Biochemist: The target is the PH domain of mouse RalGPS2: AVTIQGVLRRKTLLKEGKKPTVASWTKYWAALCGTQLFYYAAKSLKATERKHFKSTSNKNVSVVGWMVMMADDPEHPDLFLLTDSEKGNSYKFQAGSRMNAMLWFKHLSAACQ

The starting nanobody is: EVQLVESGGGLVQPGGSLTLSCAASGFTFSILIDAWYRQAPGKKRELVAGIADNKFKRYDDSVKGRFTISRDNAKNSVYLQMNSLRAEDTAVYYCARWVVRRNDYARIVWGQGTLVTVSS

Backbone model:
């Protein structure tokens, strides 16, 4: 069962301990199911297409042992950070609103335990 | 720039305890996590413990119940309390701070390491 899902923009901050090759914002439909985070590519900017967008998963990853935190950026209150300290990966996510970011933070905090 | 200085390593008998300290200095815009890693001879560097904020800590399964990570924001310091030490805990221990500067990428700042030897 899906715990939370919706549009997230993701930017890679660190990849395997090093500066990422590509660090642009990428839009996904993201779904958290249990401890698994699924990403689906969003290929359209139209709201109706995003509402019905159910593409095949581009990838999924277990977030067990990852760390999540709200970003400390008052100009962008909808950011949260997700970090895999074992593999050396870190990501910044934009959830579109402060409320959405706090909901993602809450559910991811439980799933990362 | 952030600088990290570890202290507290040394020789200790099995079952003993040590406290590792990591004093951080320098300026940063935001901290993602503070962590302790270790590297035993012939092995890859592995995560021992991490702390994101006061409410979110993570431990490797091999040290759960024996090691405790903590952070003192007033002293800008991170600690690793190591209890019930075993020979397999022998390693060089590294303090690491994951930082993000402005809108830049994240980077990991490493200390130089402190050797912990557990031997009878």
């Amino acid at each position: 069962a899906v715990t939370i899902q919706g549009v997230l923009r993701r930017k890679t901050l660190l990849k395997e301990g090093k500066k990422p090759t590509v660090a642009s914002w990428t839009k996904y439909w993201a779904a958290l199911c249990g401890t698994q985070l699924f990403y689906y590519a969003a290929k359209s900017l139209k709201a109706t297409e995003r509402k019905h967008f159910k593409s095949t998963s581009n990838k999924n990853v277990s977030v067990v042992g990852w760390m999540v935190m709200m970003a400390d950026d008052p100009e962008h209150p909808d950011l949260f950070l997700l970090t895999d300290s074992e593999k050396g990966n870190s990501y910044k996510f934009q959830a579109g609103s402060r409320m959405n970011a706090m909901l993602w933070f809450k559910h991811l905090s439980a799933a990362c335990q | 720039e952030v600088q990290l200085v570890e202290s507290g390593g040394g020789l200790v008998q099995p079952g003993g305890s040590l406290t590792l300290s990591c004093a951080a200095s320098g300026f940063t815009f935001s901290i993602l996590i503070d962590a302790w890693y270790r590297q035993a001879p012939g092995k890859k560097r592995e995560l021992v413990a991490g702390i994101a904020d006061n409410k979110f800590k993570r431990y490797d399964d091999s040290v759960k119940g024996r090691f405790t990570i903590s952070r003192d924001n007033a002293k800008n310091s991170v600690y690793l309390q190591m209890n019930s030490l075993r020979a397999e805990d022998t390693a060089v221990y590294y303090c690491a701070r994951w930082v993000v500067r402005r809108n830049d990428y994240a980077r990991i700042v490493w200390g130089q390491g402190t050797l912990v030897t557990v031997s009878s």

Structural biologist: Every structure and binding outcome here comes from prediction, not measurement.

Biochemist: With each chain numbered sequentially, the first step is F56→V in the binder's CDR2. What happens?

Structural biologist: It scores level with the start, which remains our reference, the best design so far. F56 lies against target M67 and S109, whereas valine only grazes M67, and binder L32 picks up target M69. The ring seems dispensable.

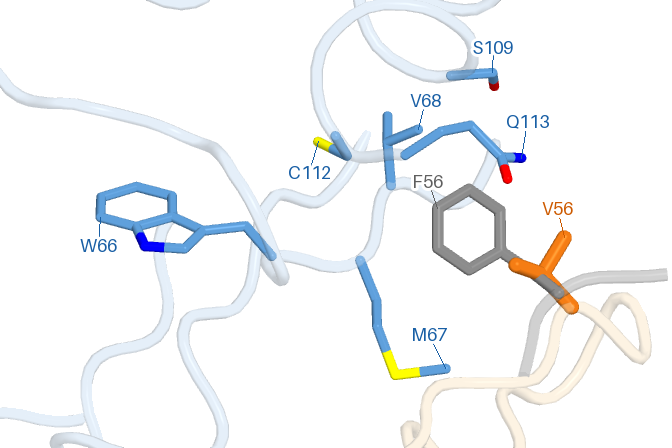
F56→V near target M67 and S109, with the old side chain gray, the new one orange and target residues blue. In every panel, a dashed line is a polar contact in that particular model; only those that persist from model to model count as bonds in the text.

Biochemist: What about G50→W, also in CDR2?

Structural biologist: That is computed to be strongly unfavorable. Glycine just brushes target M67, and with tryptophan no reliable binding arrangement emerges. There is probably no room for so large a ring.

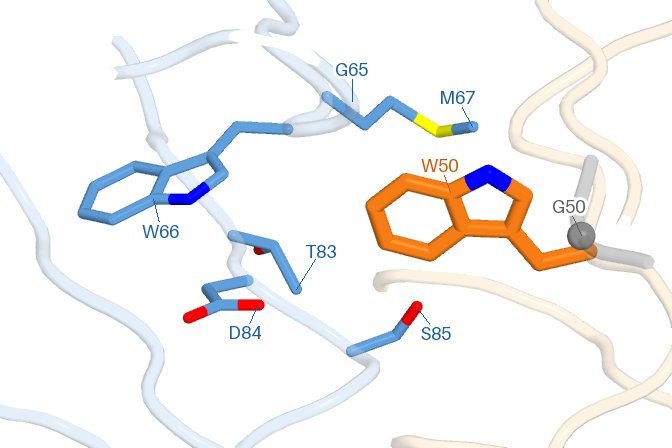
G50→W beside target M67, T83 and S85.

Biochemist: And R58→L in CDR2, with V100→M and Y105→D in CDR3?

Structural biologist: Together they roughly tie with the reference and are not kept. L58 retains target G65 and M67 and adds W66, while M100 settles against target L13. However, D105 gives up tyrosine's contacts with target K19, P20 and A23, and binder A106 loses its backbone hydrogen bond to L13. Gains and losses may cancel.

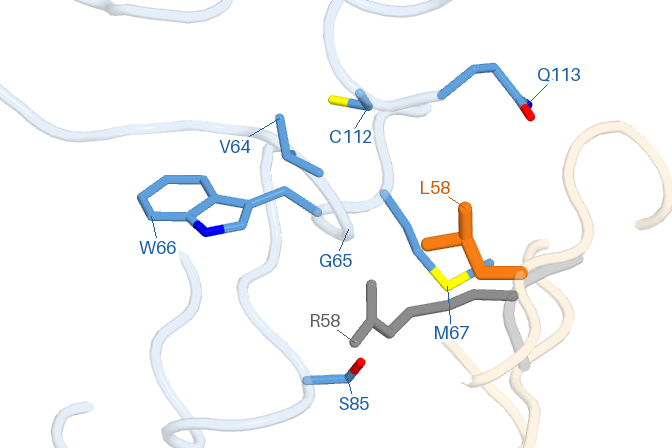
R58→L near target G65, W66 and M67.

Biochemist: How does A52→T in CDR2 fare?

Structural biologist: It scores below the reference. Alanine rests on target M67, but the threonine variant cannot be placed with confidence. A branched, polar side chain may fit poorly against that methionine.

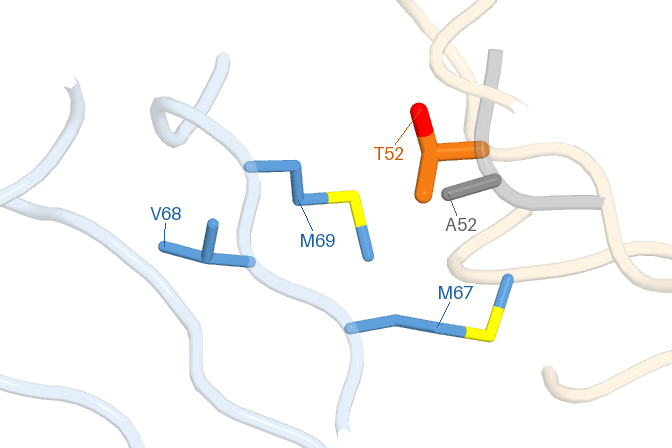
A52→T beside target M67, V68 and M69.

Biochemist: Suppose each CDR gets a replacement: I33→V, D53→S and R101→N.

Structural biologist: The combination is computed to be favorable and becomes the reference. In CDR1, V33 keeps target M67 and trades S85 for T83. S53 lightly touches target M69, where aspartate had no steady partner, and position 101 makes no lasting contact either way. Binder D104 gains target L13, though some contacts elsewhere go, including binder A106's backbone hydrogen bond. No single replacement can take the credit.

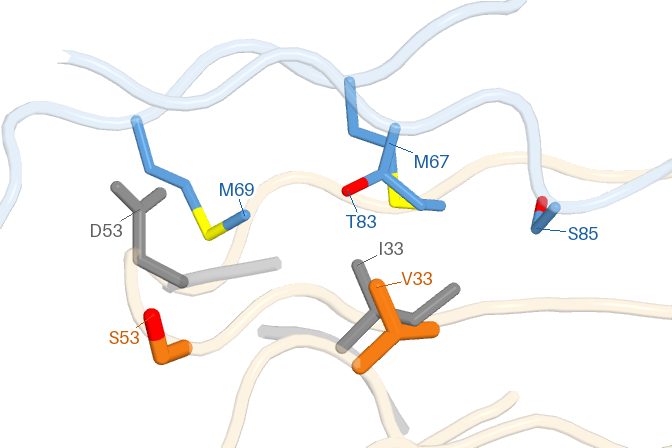
I33→V and D53→S with target M67, M69, T83 and S85.

Biochemist: What does R58→L do alone on this background?

Structural biologist: It scores far below the reference. Here arginine hydrogen-bonds to the backbone of target G65 and forms a salt bridge with E86. Leucine can do neither, and no convincing complex results. The starting design lacked those polar links, which may explain why leucine was tolerated earlier, although it had accompanying replacements then.

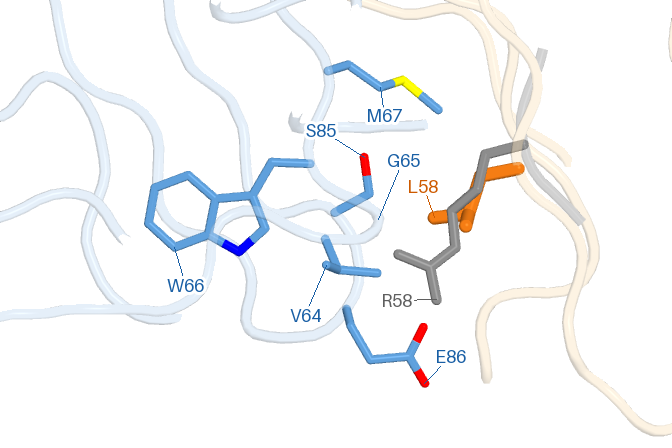
R58→L near target G65 and E86.

Biochemist: And L32→V in CDR1?

Structural biologist: The prediction is unfavorable. Valine sits more firmly on target M69 and L81, which leucine only skims. Yet binder V33 loses target T83, A52 loses target M67, and R58 loses its salt bridge. The shorter side chain may shift the binder at its neighbors' expense.

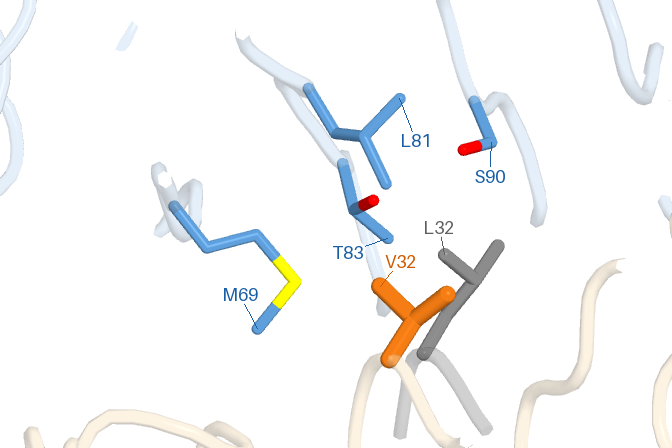
L32→V beside target M69 and L81.

Biochemist: What comes of A52→F with D104→L and I108→E in CDR3?

Structural biologist: This step falls far below the reference, with no dependable pose. Beforehand, A52 nestles against target M67 and M69, D104 pairs with target K11 and K92, and I108 meets target L14. Crowding, lost salt bridges and a charge beside leucine are all plausible causes, but they cannot be separated.

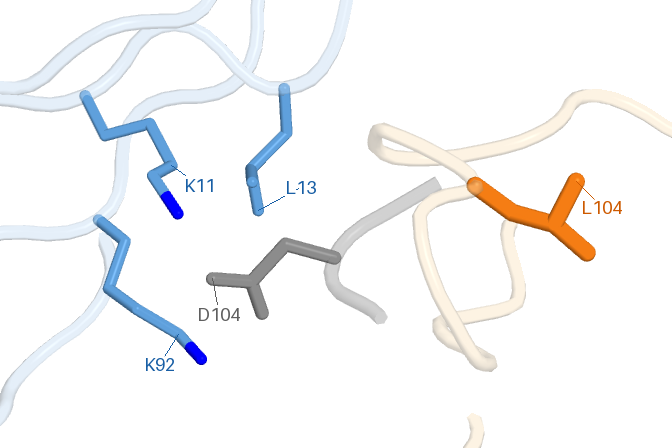
D104→L near target K11, L13 and K92, with the variant laid onto the earlier design's pose.

Biochemist: How about A106→I in CDR3?

Structural biologist: It is computed to be very unfavorable. Alanine sits against target L13 and L14, while isoleucine leaves the binder's placement uncertain. Those leucines suit a hydrophobic partner, so size is the likelier problem.

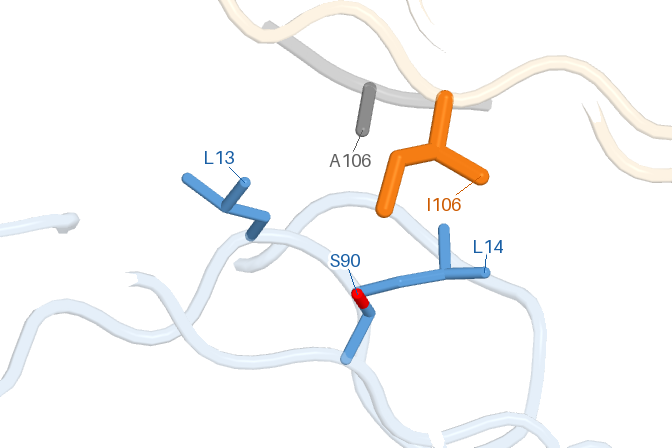
A106→I beside target L13 and L14.

Biochemist: And W98→K in the same loop?

Structural biologist: Lysine scores far below tryptophan. The ring spreads across target L14, T83, S85, G88 and S90, and the variant has no trustworthy pose. A flexible, charged chain presumably cannot replace that broad, flat surface.

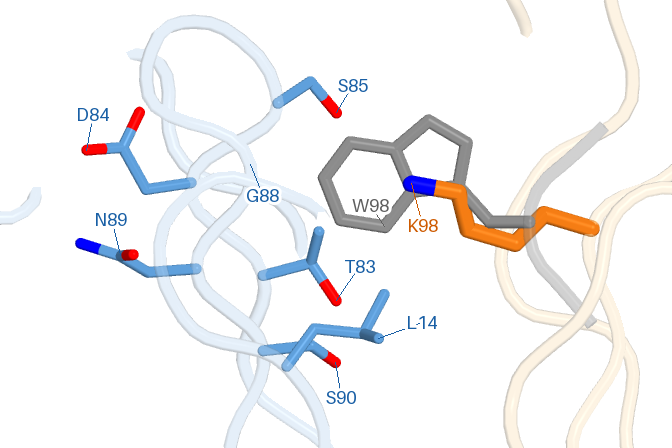
W98→K among target L14, T83, S85 and G88.

Biochemist: What happens with D104→S alone?

Structural biologist: The computed effect is strongly unfavorable. Aspartate lies against target K11 and L13 and forms salt bridges with K11 and K92, whereas serine merely grazes L13. Binder A106 regains its backbone hydrogen bond, but V33 and A52 lose some packing. This points to a need for negative charge beside the target's lysines.

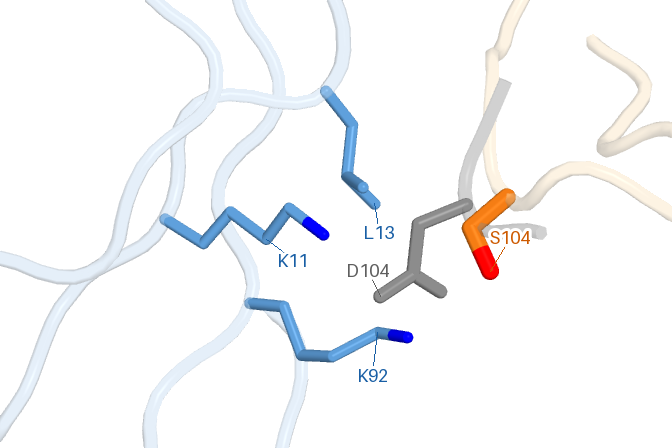
D104→S near target K11, L13 and K92.

Biochemist: Take A52→V, S53→L and N54→Y together in CDR2.

Structural biologist: They score far below the reference and yield no credible complex. In the reference, all three positions touch target M69, S53 only lightly, and N54 hydrogen-bonds to the backbone of target V68. Enlarging them together probably crowds this strand, though the blame cannot be assigned.

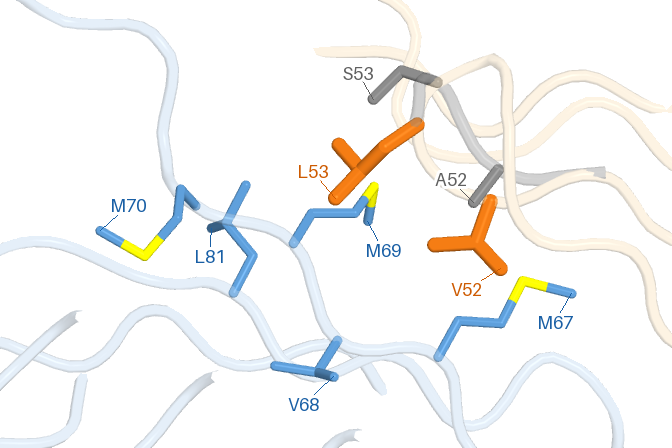
A52→V and S53→L near target M67, V68 and M69, with the variant laid onto the earlier design's pose.

Biochemist: What does F56→T give?

Structural biologist: It scores above the reference and is carried forward. Phenylalanine here leans on target M67 and Q113, while threonine hardly reaches M67. A small polar group may suit a largely exposed position, but valine made similarly light contact without a gain, so the contacts do not explain the improvement.

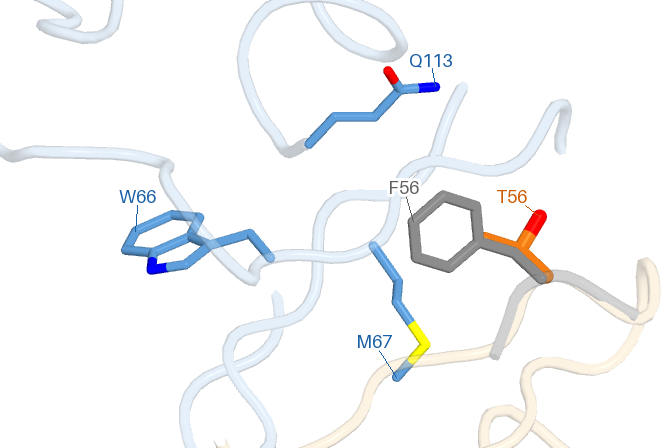
F56→T near target M67 and Q113.

Biochemist: And L32→Y?

Structural biologist: That is computed to be markedly unfavorable. Leucine skims target L13, M69, L81 and S90, and tyrosine only M69. Binder I31 comes onto target M69, A71 and L81, while N54 loses its packing against target M69 and D104 against target K11. The ring seems to force a local rearrangement.

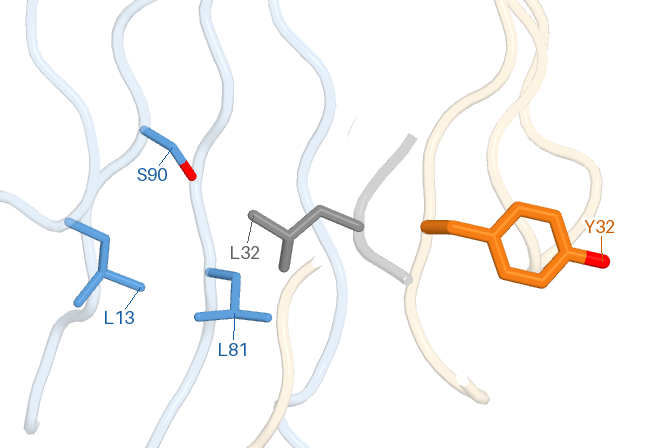
L32→Y near target L13, L81 and S90.

Biochemist: How does W98→Y compare?

Structural biologist: Tyrosine scores above tryptophan and enters the reference. It keeps target L14, T83, S85 and G88, gives up S90, and adds a hydrogen bond to the S85 backbone. Binder I108 also gains target G17. Keeping an aromatic face while adding a polar link plausibly accounts for the gain.

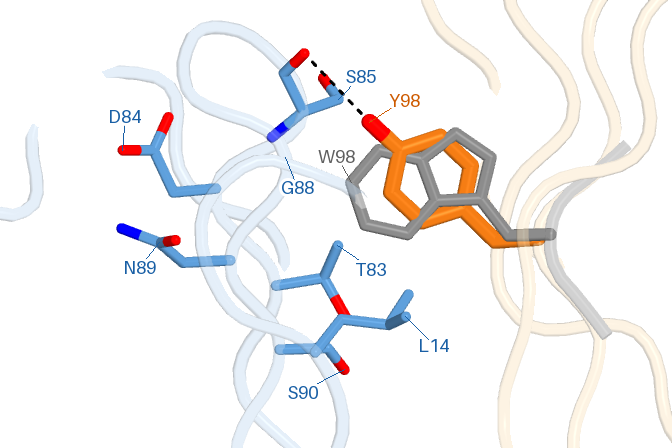
W98→Y among target L14, T83, S85 and G88.

Biochemist: What about Y98→S?

Structural biologist: It lands far below the reference. The binder adopts a different pose, with serine against F105 on a target helix, and tyrosine's contacts are gone. A hydroxyl without the ring apparently cannot hold the original site.

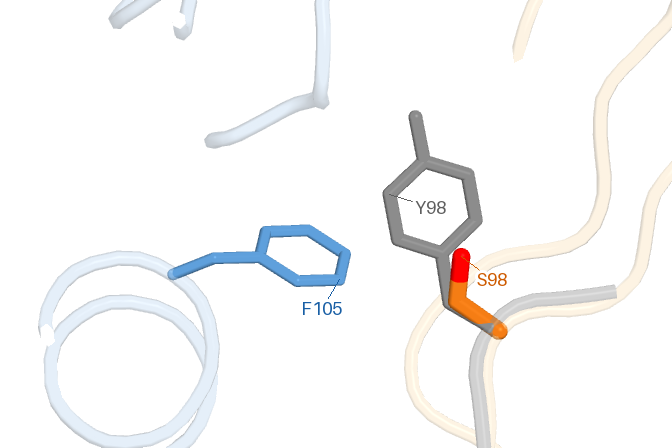
Y98→S near target F105, with the old binder laid onto the new pose.

Biochemist: And V33→I, N54→G and I108→D together?

Structural biologist: The set is computed to be highly unfavorable, and the pose changes. I33 touches target M67, M69 and F105, losing T83. G54 has no steady contact, so the hydrogen bond to target V68 disappears. D108 leaves target G17 for a salt bridge with target R98, but also approaches the like charge of target D72. Any of these replacements could drive the shift.

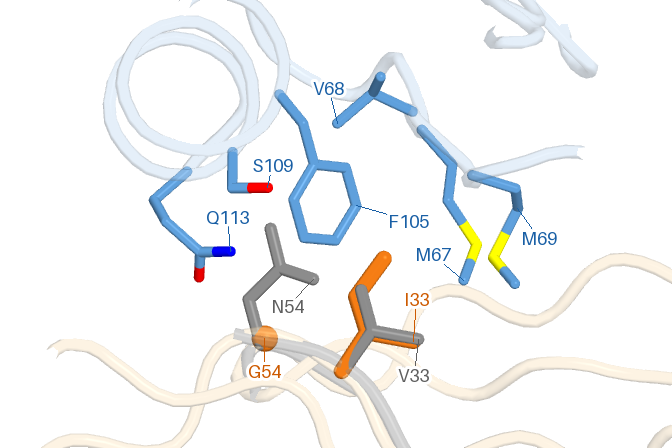
V33→I and N54→G near target M67, V68, M69 and F105, with the old binder laid onto the new pose.

Biochemist: What follows from V33→Y, R58→K and V100→I?

Structural biologist: This step scores far below the reference, which the contacts do not readily explain. Y33 keeps target M67 and swaps T83 for a hydrogen bond to S85, K58 preserves the salt bridge with target E86, and I100 rests more fully on target L13. Binder N54 does lose its packing against target M69, perhaps a sign of strain.

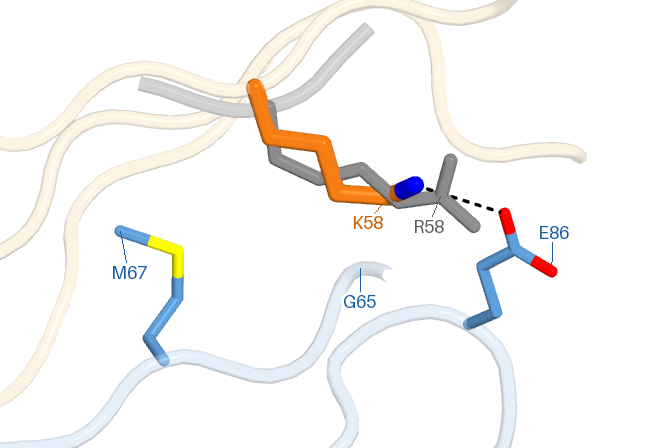
R58→K near target G65, M67 and E86.

Biochemist: And D104→Y?

Structural biologist: It is computed to be severely unfavorable, with no well-defined pose. Tyrosine cannot reproduce aspartate's salt bridges to target K11 and K92. Since small serine also fared badly, lost charge is the likely common cause.

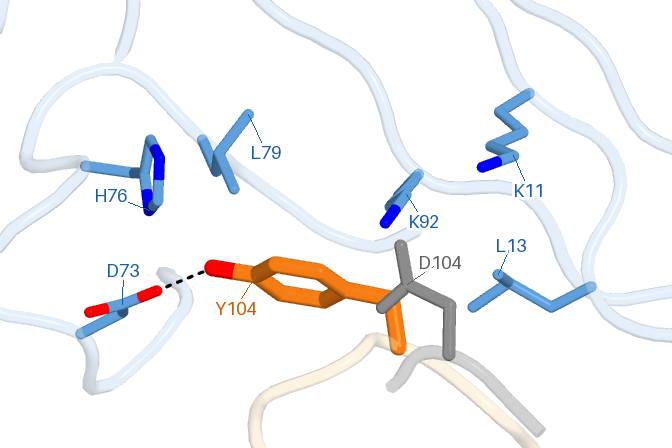
D104→Y near target K11, L13 and K92.

Biochemist: Which design ranks highest overall?

Structural biologist: The one carrying I33→V, D53→S, F56→T, W98→Y and R101→N. It scores far above the start, and its interface is predicted with confidence: EVQLVESGGGLVQPGGSLTLSCAASGFTFSILVDAWYRQAPGKKRELVAGIASNKTKRYDDSVKGRFTISRDNAKNSVYLQMNSLRAEDTAVYYCARYVVNRNDYARIVWGQGTLVTVSS

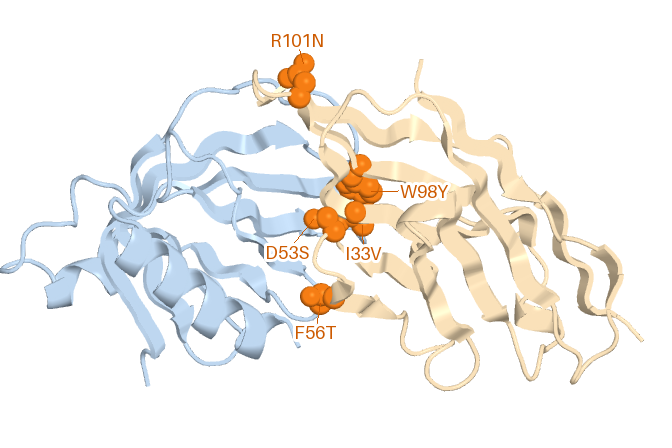
The whole final complex, with the target pale blue, the binder pale orange and side chains that differ from the start as orange spheres.

Biochemist: So what does this target want from a binder?

Structural biologist: The predictions favor compact side chains against its hydrophobic strands: binder L32, V33 and A52 around target M67 and M69, and A106 on target L13 and L14. They favor an aromatic ring at binder position 98, preferably tyrosine, which joins framework Y37 in hydrogen-bonding to the backbone of target S85, with framework L47 packed alongside. Binder N54 supplies a similar link to target V68.

They also favor matched charges, with binder D104 at target K11 and K92 and binder R58 at target E86, and they prefer threonine to phenylalanine at binder position 56. For predicted binding, avoid added bulk at binder positions 50, 52 and 106, valine or tyrosine at 32, removing the ring at 98, and neutralizing the charged residues that form those salt bridges.